Side-chain changes in a minibinder against Cas2

The target was bacterial Cas2, a CRISPR-associated endoribonuclease. Its site consisted of β-strands and neighbouring loops, with a mixture of hydrophobic, polar and charged side chains.

Target sequence: MAEKHWHLITYDVRDPKRLRKVARALEGYGTRIQYSVFRCRLDPRAMEKLHWELNKLMEAEDDLLVIPLCPGCAAKVPTHSSGDQSDWGQPPPTFQIL

Starting binder, a helical protein of 91 residues: SEAQALAFGLAMAQLWLAEMELKRLRPSSAEVVEAALRDMVRIVVTLYRSGSIDGEDYDALREYAKGIYEDAIRENGLEPGIDPDEAFRRN

Predicted structure:
Amino acid sequence: MAEKHWHLITYDVRDPKRLRKVARALEGYGTRIQYSVFRCRLDPRAMEKLHWELNKLMEAEDDLLVIPLCPGCAAKVPTHSSGDQSDWGQPPPTFQIL
Amino acid sequence: SEAQALAFGLAMAQLWLAEMELKRLRPSSAEVVEAALRDMVRIVVTLYRSGSIDGEDYDALREYAKGIYEDAIRENGLEPGIDPDEAFRRN
């Protein structure tokens, strides 16, 4: 059994320069599947390193969400993970609020 | 399955993005929050009716979407204009 697992890494970064840096860092770990969502296959060490790298790039106003894609892991839904998962991408166009 | 786990994860990401947008915008109108709820309902129901997620995943996403709605209403001092449970039942 491989110790690596699939994760979705979702981020909400408010500064365009930081956004590009975050996306570039994630490209070293996986593949973008949506504007602010990457799919990465990571073991615990790689996840820890990625988290550390992202924390150095991100600011307090940015948010990151890490979603493990394993059975049972999906049942643990973080509702407001500002401490360790604090990023999302752009909202869908249908959520544009005037 | 892997496809179901991906569908669930993407739905979670979309709901989370909606939550972050609502927090950023600080809406002054319950209608804005209701529109966000309707979009979240559409995402979750569509996945369930297509068989992309099962009933347990549907229940989890439904409760998360309801929480987003209720938190946004409360945090912005708004009055709820709809029952989120009814919004899911009607779709």

Every structure and every effect on binding described here was predicted by computation, not measured. Each mutant was made from, and compared with, the best design so far, called the incumbent. Mutations were carried forward only where stated.

1. L15→V, in helix 1, was predicted to strengthen binding and was kept. Neither side chain made steady contact with the target. The binder shifted, and its A18 and D39 lost their packing against target F95, so the contacts did not explain the gain.

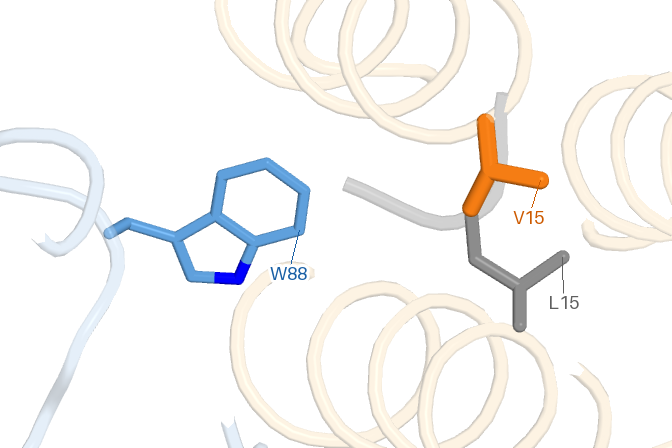
L15→V with target W88, showing the old side chain in gray, the new one in orange and the target residue in blue. The close-ups each come from a single predicted structure, whose polar contacts are dashed; some don't hold up in repeat predictions, and the text doesn't count them.

2. R24→E, in helix 1, sharply decreased predicted affinity. Arginine had formed a salt bridge with target D12 and lain against target R14 despite their like charges. The mutant could not be placed reliably, plausibly because glutamate turned attraction to D12 into repulsion.

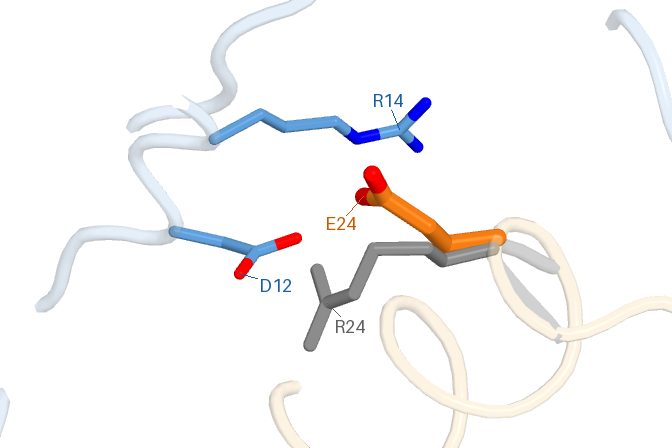
R24→E laid onto the earlier pose, with target D12 and R14.

3. With M12→A, in helix 1, the modelled interface deteriorated. Methionine had packed against target I67 and P78, whereas alanine only grazed I67 and the binder moved. A methyl group was probably too small to cover this hydrophobic patch.

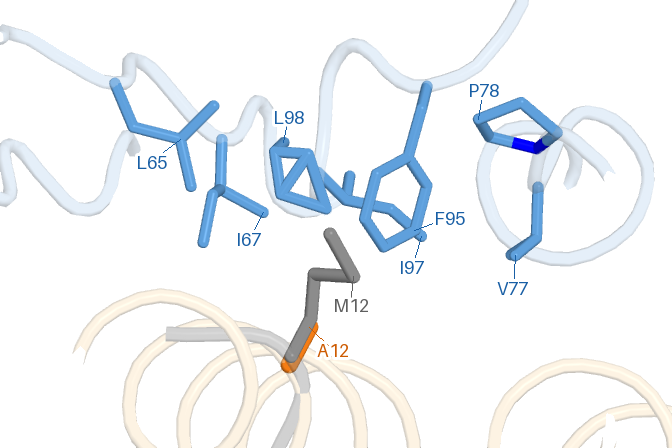
M12→A with target L65, I67, V77, P78 and L98.

4. The helix 1 pair L6→Y and R24→V ranked far worse. Leucine had lightly touched target L8, R39 and L69, but the mutant had no convincing bound arrangement. Losing the salt bridge to target D12 was a likely cause, although the tyrosine's effect could not be separated.

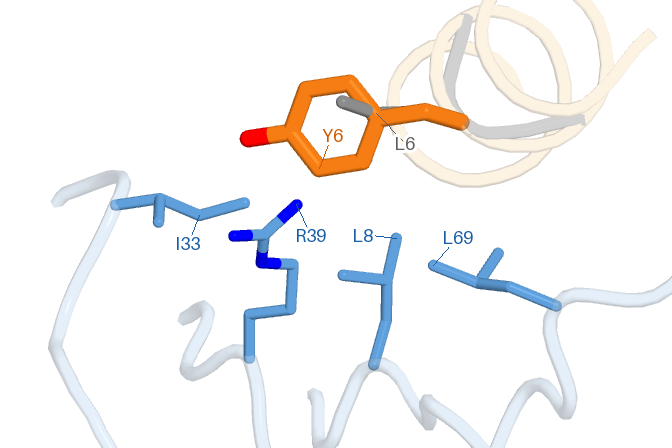
L6→Y laid onto the earlier pose, with target L8, I33, R39 and L69.

5. M20→Q in helix 1 and G67→A in helix 3 were together predicted to weaken binding. Methionine had rested against target D12 and D63, while glutamine kept only D12. Alanine lost glycine's faint contact with target H80. Either loss could have mattered.

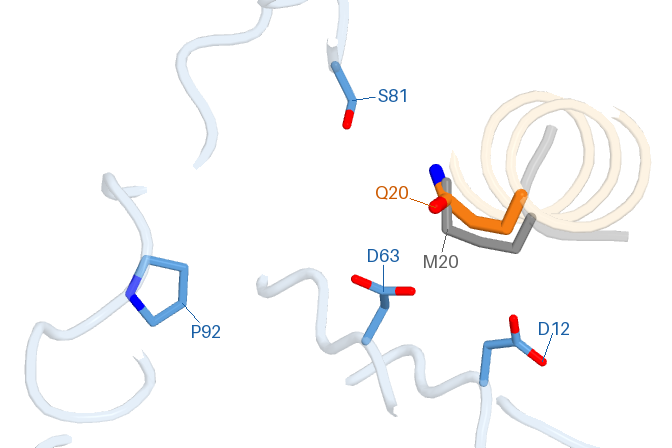
M20→Q with target D12, D63, S81 and P92.

6. The K23→V mutant, altered in helix 1, was predicted to bind worse. Lysine had lain against target W88, but valine made no steady contact and the pose changed. Lysine's long hydrocarbon stem presumably reached an aromatic ring that short, branched valine could not.

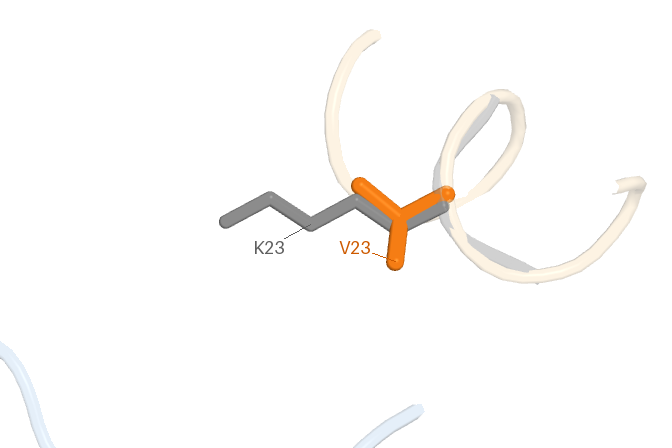
K23→V, with the old binder laid onto the new pose.

7. M12→I increased predicted affinity and gave a new incumbent. Isoleucine retained target I67 and P78 and added V77 and L98, although binder F8 lost contact with target A74. Because methionine and isoleucine are similar in size, the branched shape probably fitted the patch better.

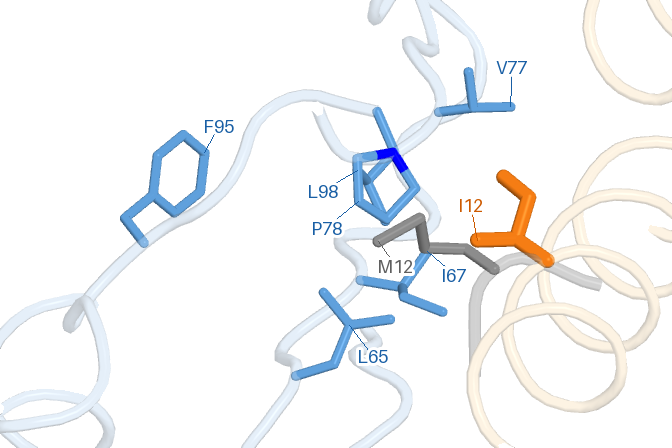
M12→I with target I67, V77, P78 and L98.

8. Y64→I, in helix 3, ranked worse. Tyrosine had covered target V77 and P78; isoleucine met T79 instead, and binder D71 stopped packing against target H80. The broad ring seemed better suited to holding helix 3 along this loop.

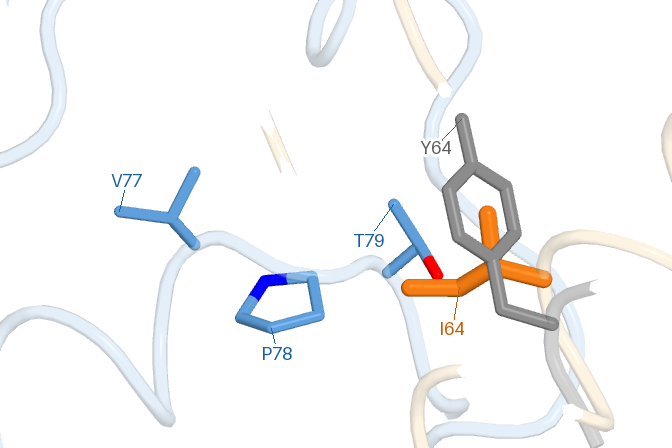
Y64→I with target V77, P78 and T79.

9. With W16→R and K23→E, both in helix 1, predicted affinity decreased greatly. Tryptophan had spanned target T10, Y11, D12, D63, L64 and L65, while lysine had no steady contact in this incumbent. No dependable pose remained. That pointed to the loss of the large ring, without isolating it.

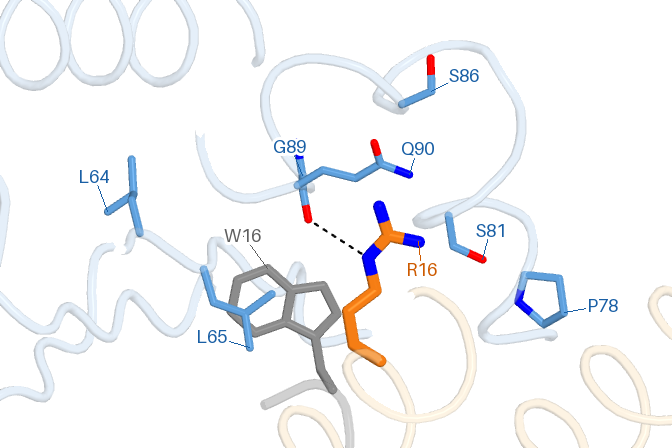
W16→R with target L64, L65, P78 and S81.

10. I12→M, combined with D71→N in helix 3, was predicted to weaken binding. The binder shifted, and methionine gave up target V77 and L98, reversing the earlier gain. Aspartate had hydrogen-bonded to target H80, which asparagine merely brushed; whether that added to the cost was unresolved.

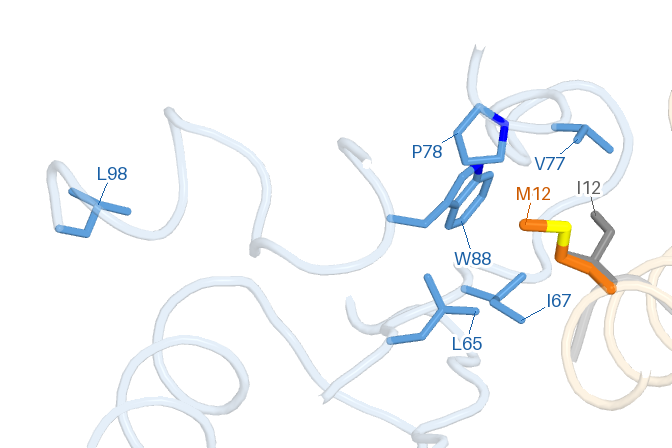
I12→M with target I67, V77, P78 and L98.

11. L6→F left predicted affinity about the same. Leucine had skimmed target L8 and L69, whereas phenylalanine packed against L8 and I33. However, the pose shifted and binder L17 lost target T10, perhaps cancelling the benefit of the larger side chain.

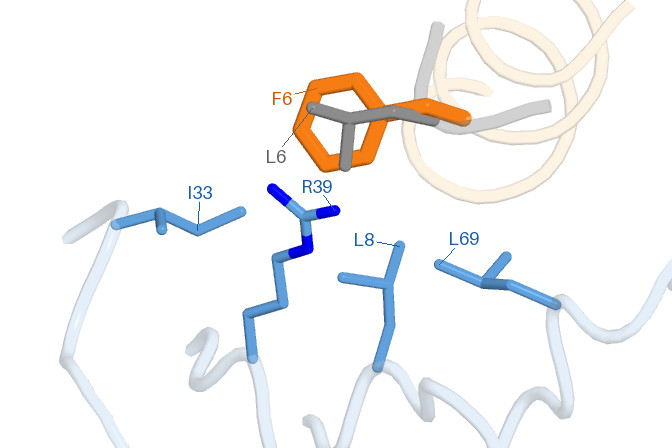
L6→F with target L8, I33, R39 and L69.

12. The mutant carrying L61→F and D71→P, both in helix 3, was predicted to bind far worse. Its position on the target was uncertain. Proline could not supply aspartate's hydrogen bond to target H80 and may have distorted the helix. Phenylalanine might also have crowded the spot where leucine had just reached target V77.

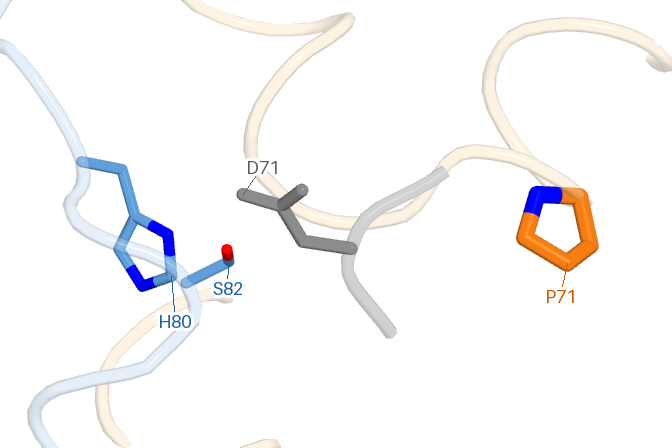
D71→P laid onto the earlier pose, with target H80 and S82.

13. With D57→Q and E75→A in helix 3, the modelled interface improved, and both were carried forward. Neither acid had made steady contact. Now binder Q57 grazed target A75, and binder A75 packed against target W88. Binder E2 and A5 also gained target P71, and binder W16 gained target P78. Removing charge may have let the binder settle closer, but neither mutation was tested alone.

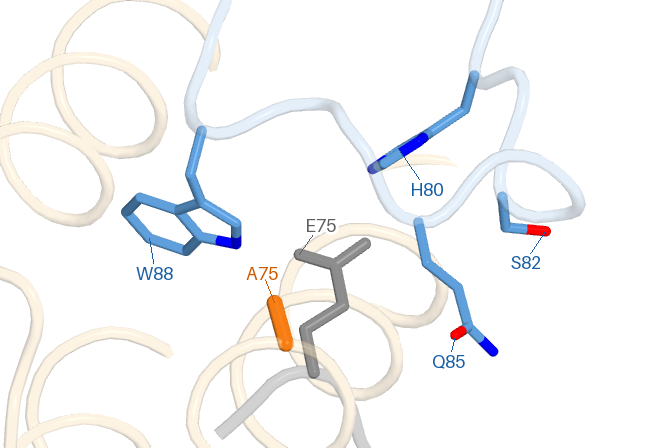
E75→A with target H80, S82, Q85 and W88.

14. E2→D, in helix 1, ranked level with the incumbent. The shorter acid kept only a light touch on target P71, where glutamate had packed, suggesting that this contact contributed little.

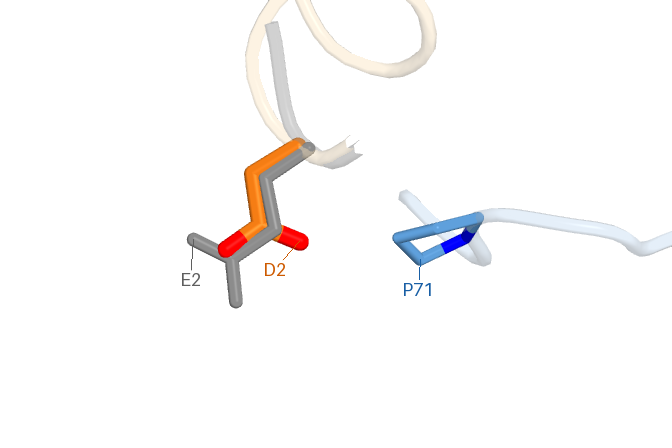
E2→D with target P71.

15. A13→Q, in helix 1, was predicted to weaken binding severely. Alanine had sat against target T10, and the mutant found no reliable pose. There was probably no room for a long polar side chain where helix met strand.

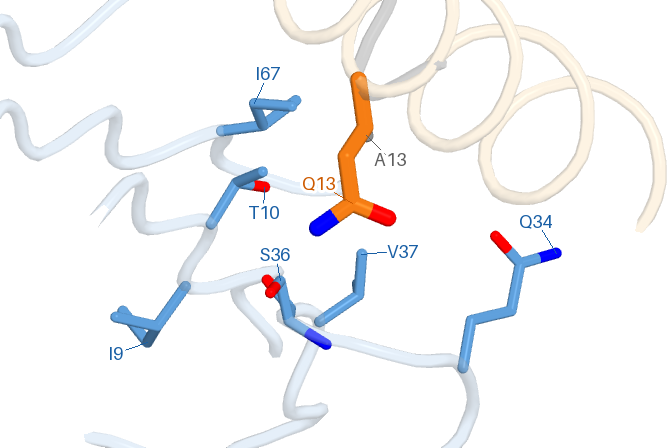
A13→Q laid onto the earlier pose, with target T10, Q34, S36 and V37.

16. After Q14→D, in helix 1, predicted affinity hardly changed. Both side chains only brushed target Q34, so this position seemed peripheral enough to accept a charge. A new hydrogen bond from binder E19 to target H80 brought no net gain.

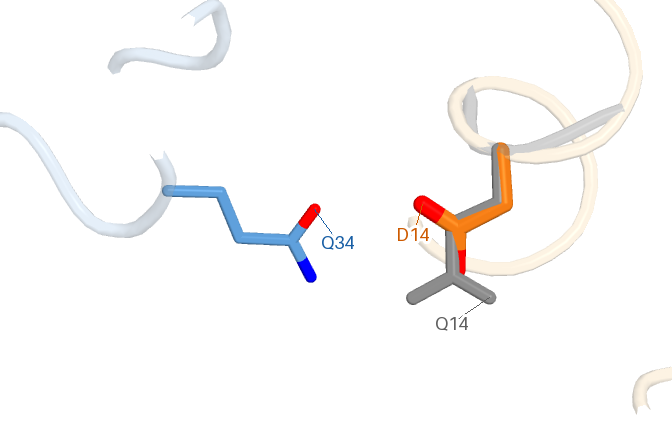
Q14→D with target Q34.

17. With L6→K and I12→T, the modelled interface deteriorated badly. Lysine replaced light contacts with target L8, I33 and L69 by a positive charge near target R39. Threonine kept target I67, V77 and P78 but lost L98. Elsewhere, binder A5 lost target P71 and binder R26 lost its hydrogen bond to the target W88 backbone, despite new contacts with target K76 and H80. Charge repulsion and a hydroxyl in a hydrophobic patch were both plausible causes.

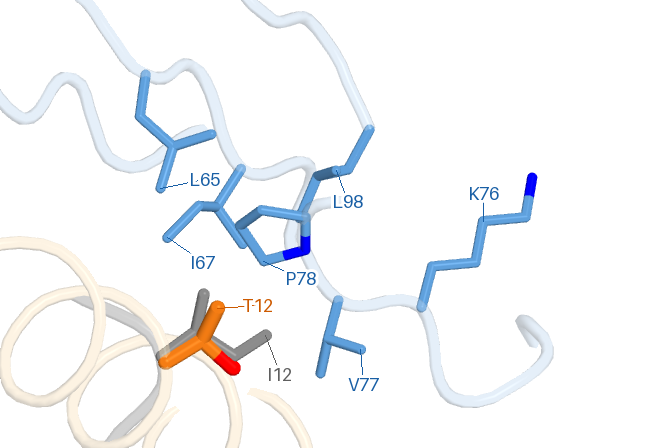
I12→T with target I67, V77, P78 and L98.

18. The binder's A75→L mutant was predicted to bind about as well as the incumbent. Both side chains rested against target W88, and binder F8 gained target K76. The extra bulk was apparently tolerated but unnecessary.

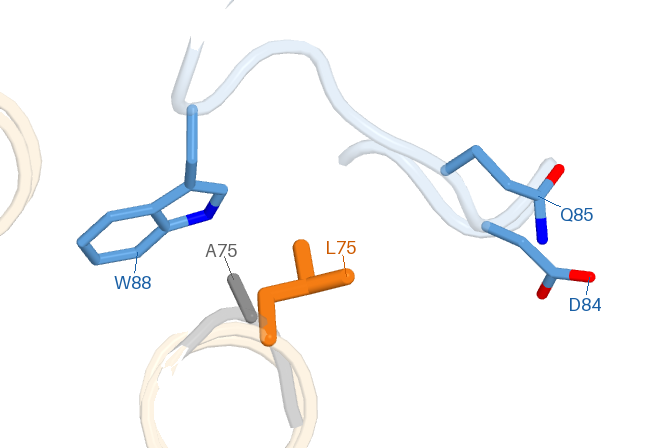
A75→L with target D84, Q85 and W88.

19. K23→M made little difference to predicted affinity. Methionine preserved the packing against target W88, although binder R26 lost its hydrogen bond to that residue's backbone. Taken with the valine result, this suggested that reach mattered more than positive charge.

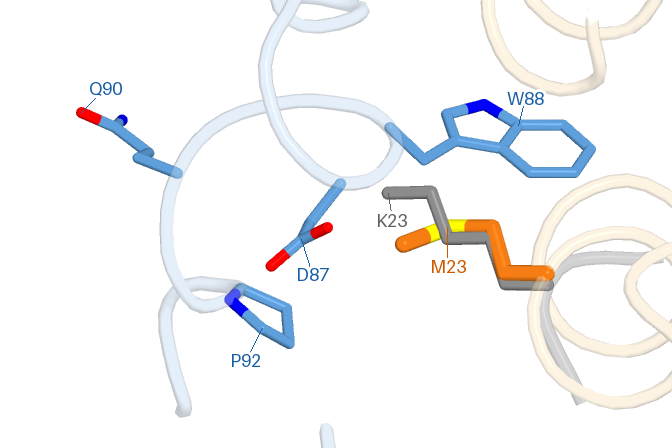
K23→M with target D87, W88, Q90 and P92.

The best design overall was mutant 13, carrying L15→V, M12→I, D57→Q and E75→A. It ranked far better than the start, and its interface was predicted with confidence.

Final sequence: SEAQALAFGLAIAQVWLAEMELKRLRPSSAEVVEAALRDMVRIVVTLYRSGSIDGEQYDALREYAKGIYEDAIRANGLEPGIDPDEAFRRN

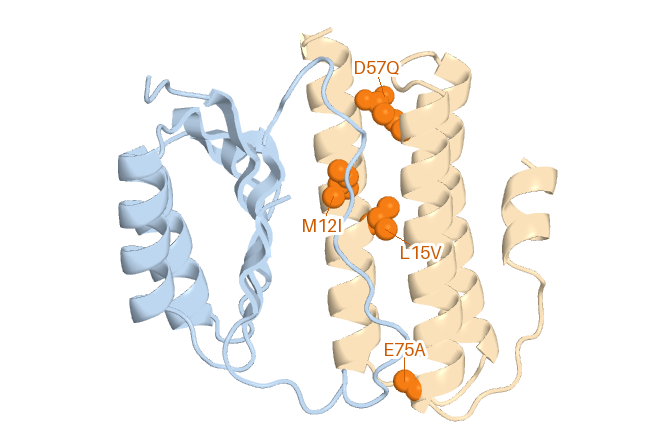
The final complex, with the target pale blue, the binder pale orange and side chains that differ from the start as orange spheres.

The predictions favored a binder whose helix 1 matched the target in shape and chemistry: branched, hydrophobic I12 against target I67, V77, P78 and L98; small A13 against target T10; a long side chain at 23 reaching target W88; and positive R24 paired with target D12. Broad, aromatic W16 and flexible M20 also appeared important, though each was changed only alongside another position. Valine was preferred to leucine at 15 for no evident structural reason.

On helix 3, the predictions favored aromatic Y64 over target V77 and P78 and, on evidence from paired mutations, hydrogen-bonding D71 beside target H80 and uncharged residues at 57 and 75. Binder positions 2, 6, 14 and 75 tolerated the single substitutions that gave D2, F6, D14 and L75. The clearest changes to avoid were an acid at 24, bulk at 13, short side chains at 12 or 23, and loss of the ring at 64. Less certainly, the predictions also disfavored a positive charge at 6, a polar group at 12 and proline within helix 3.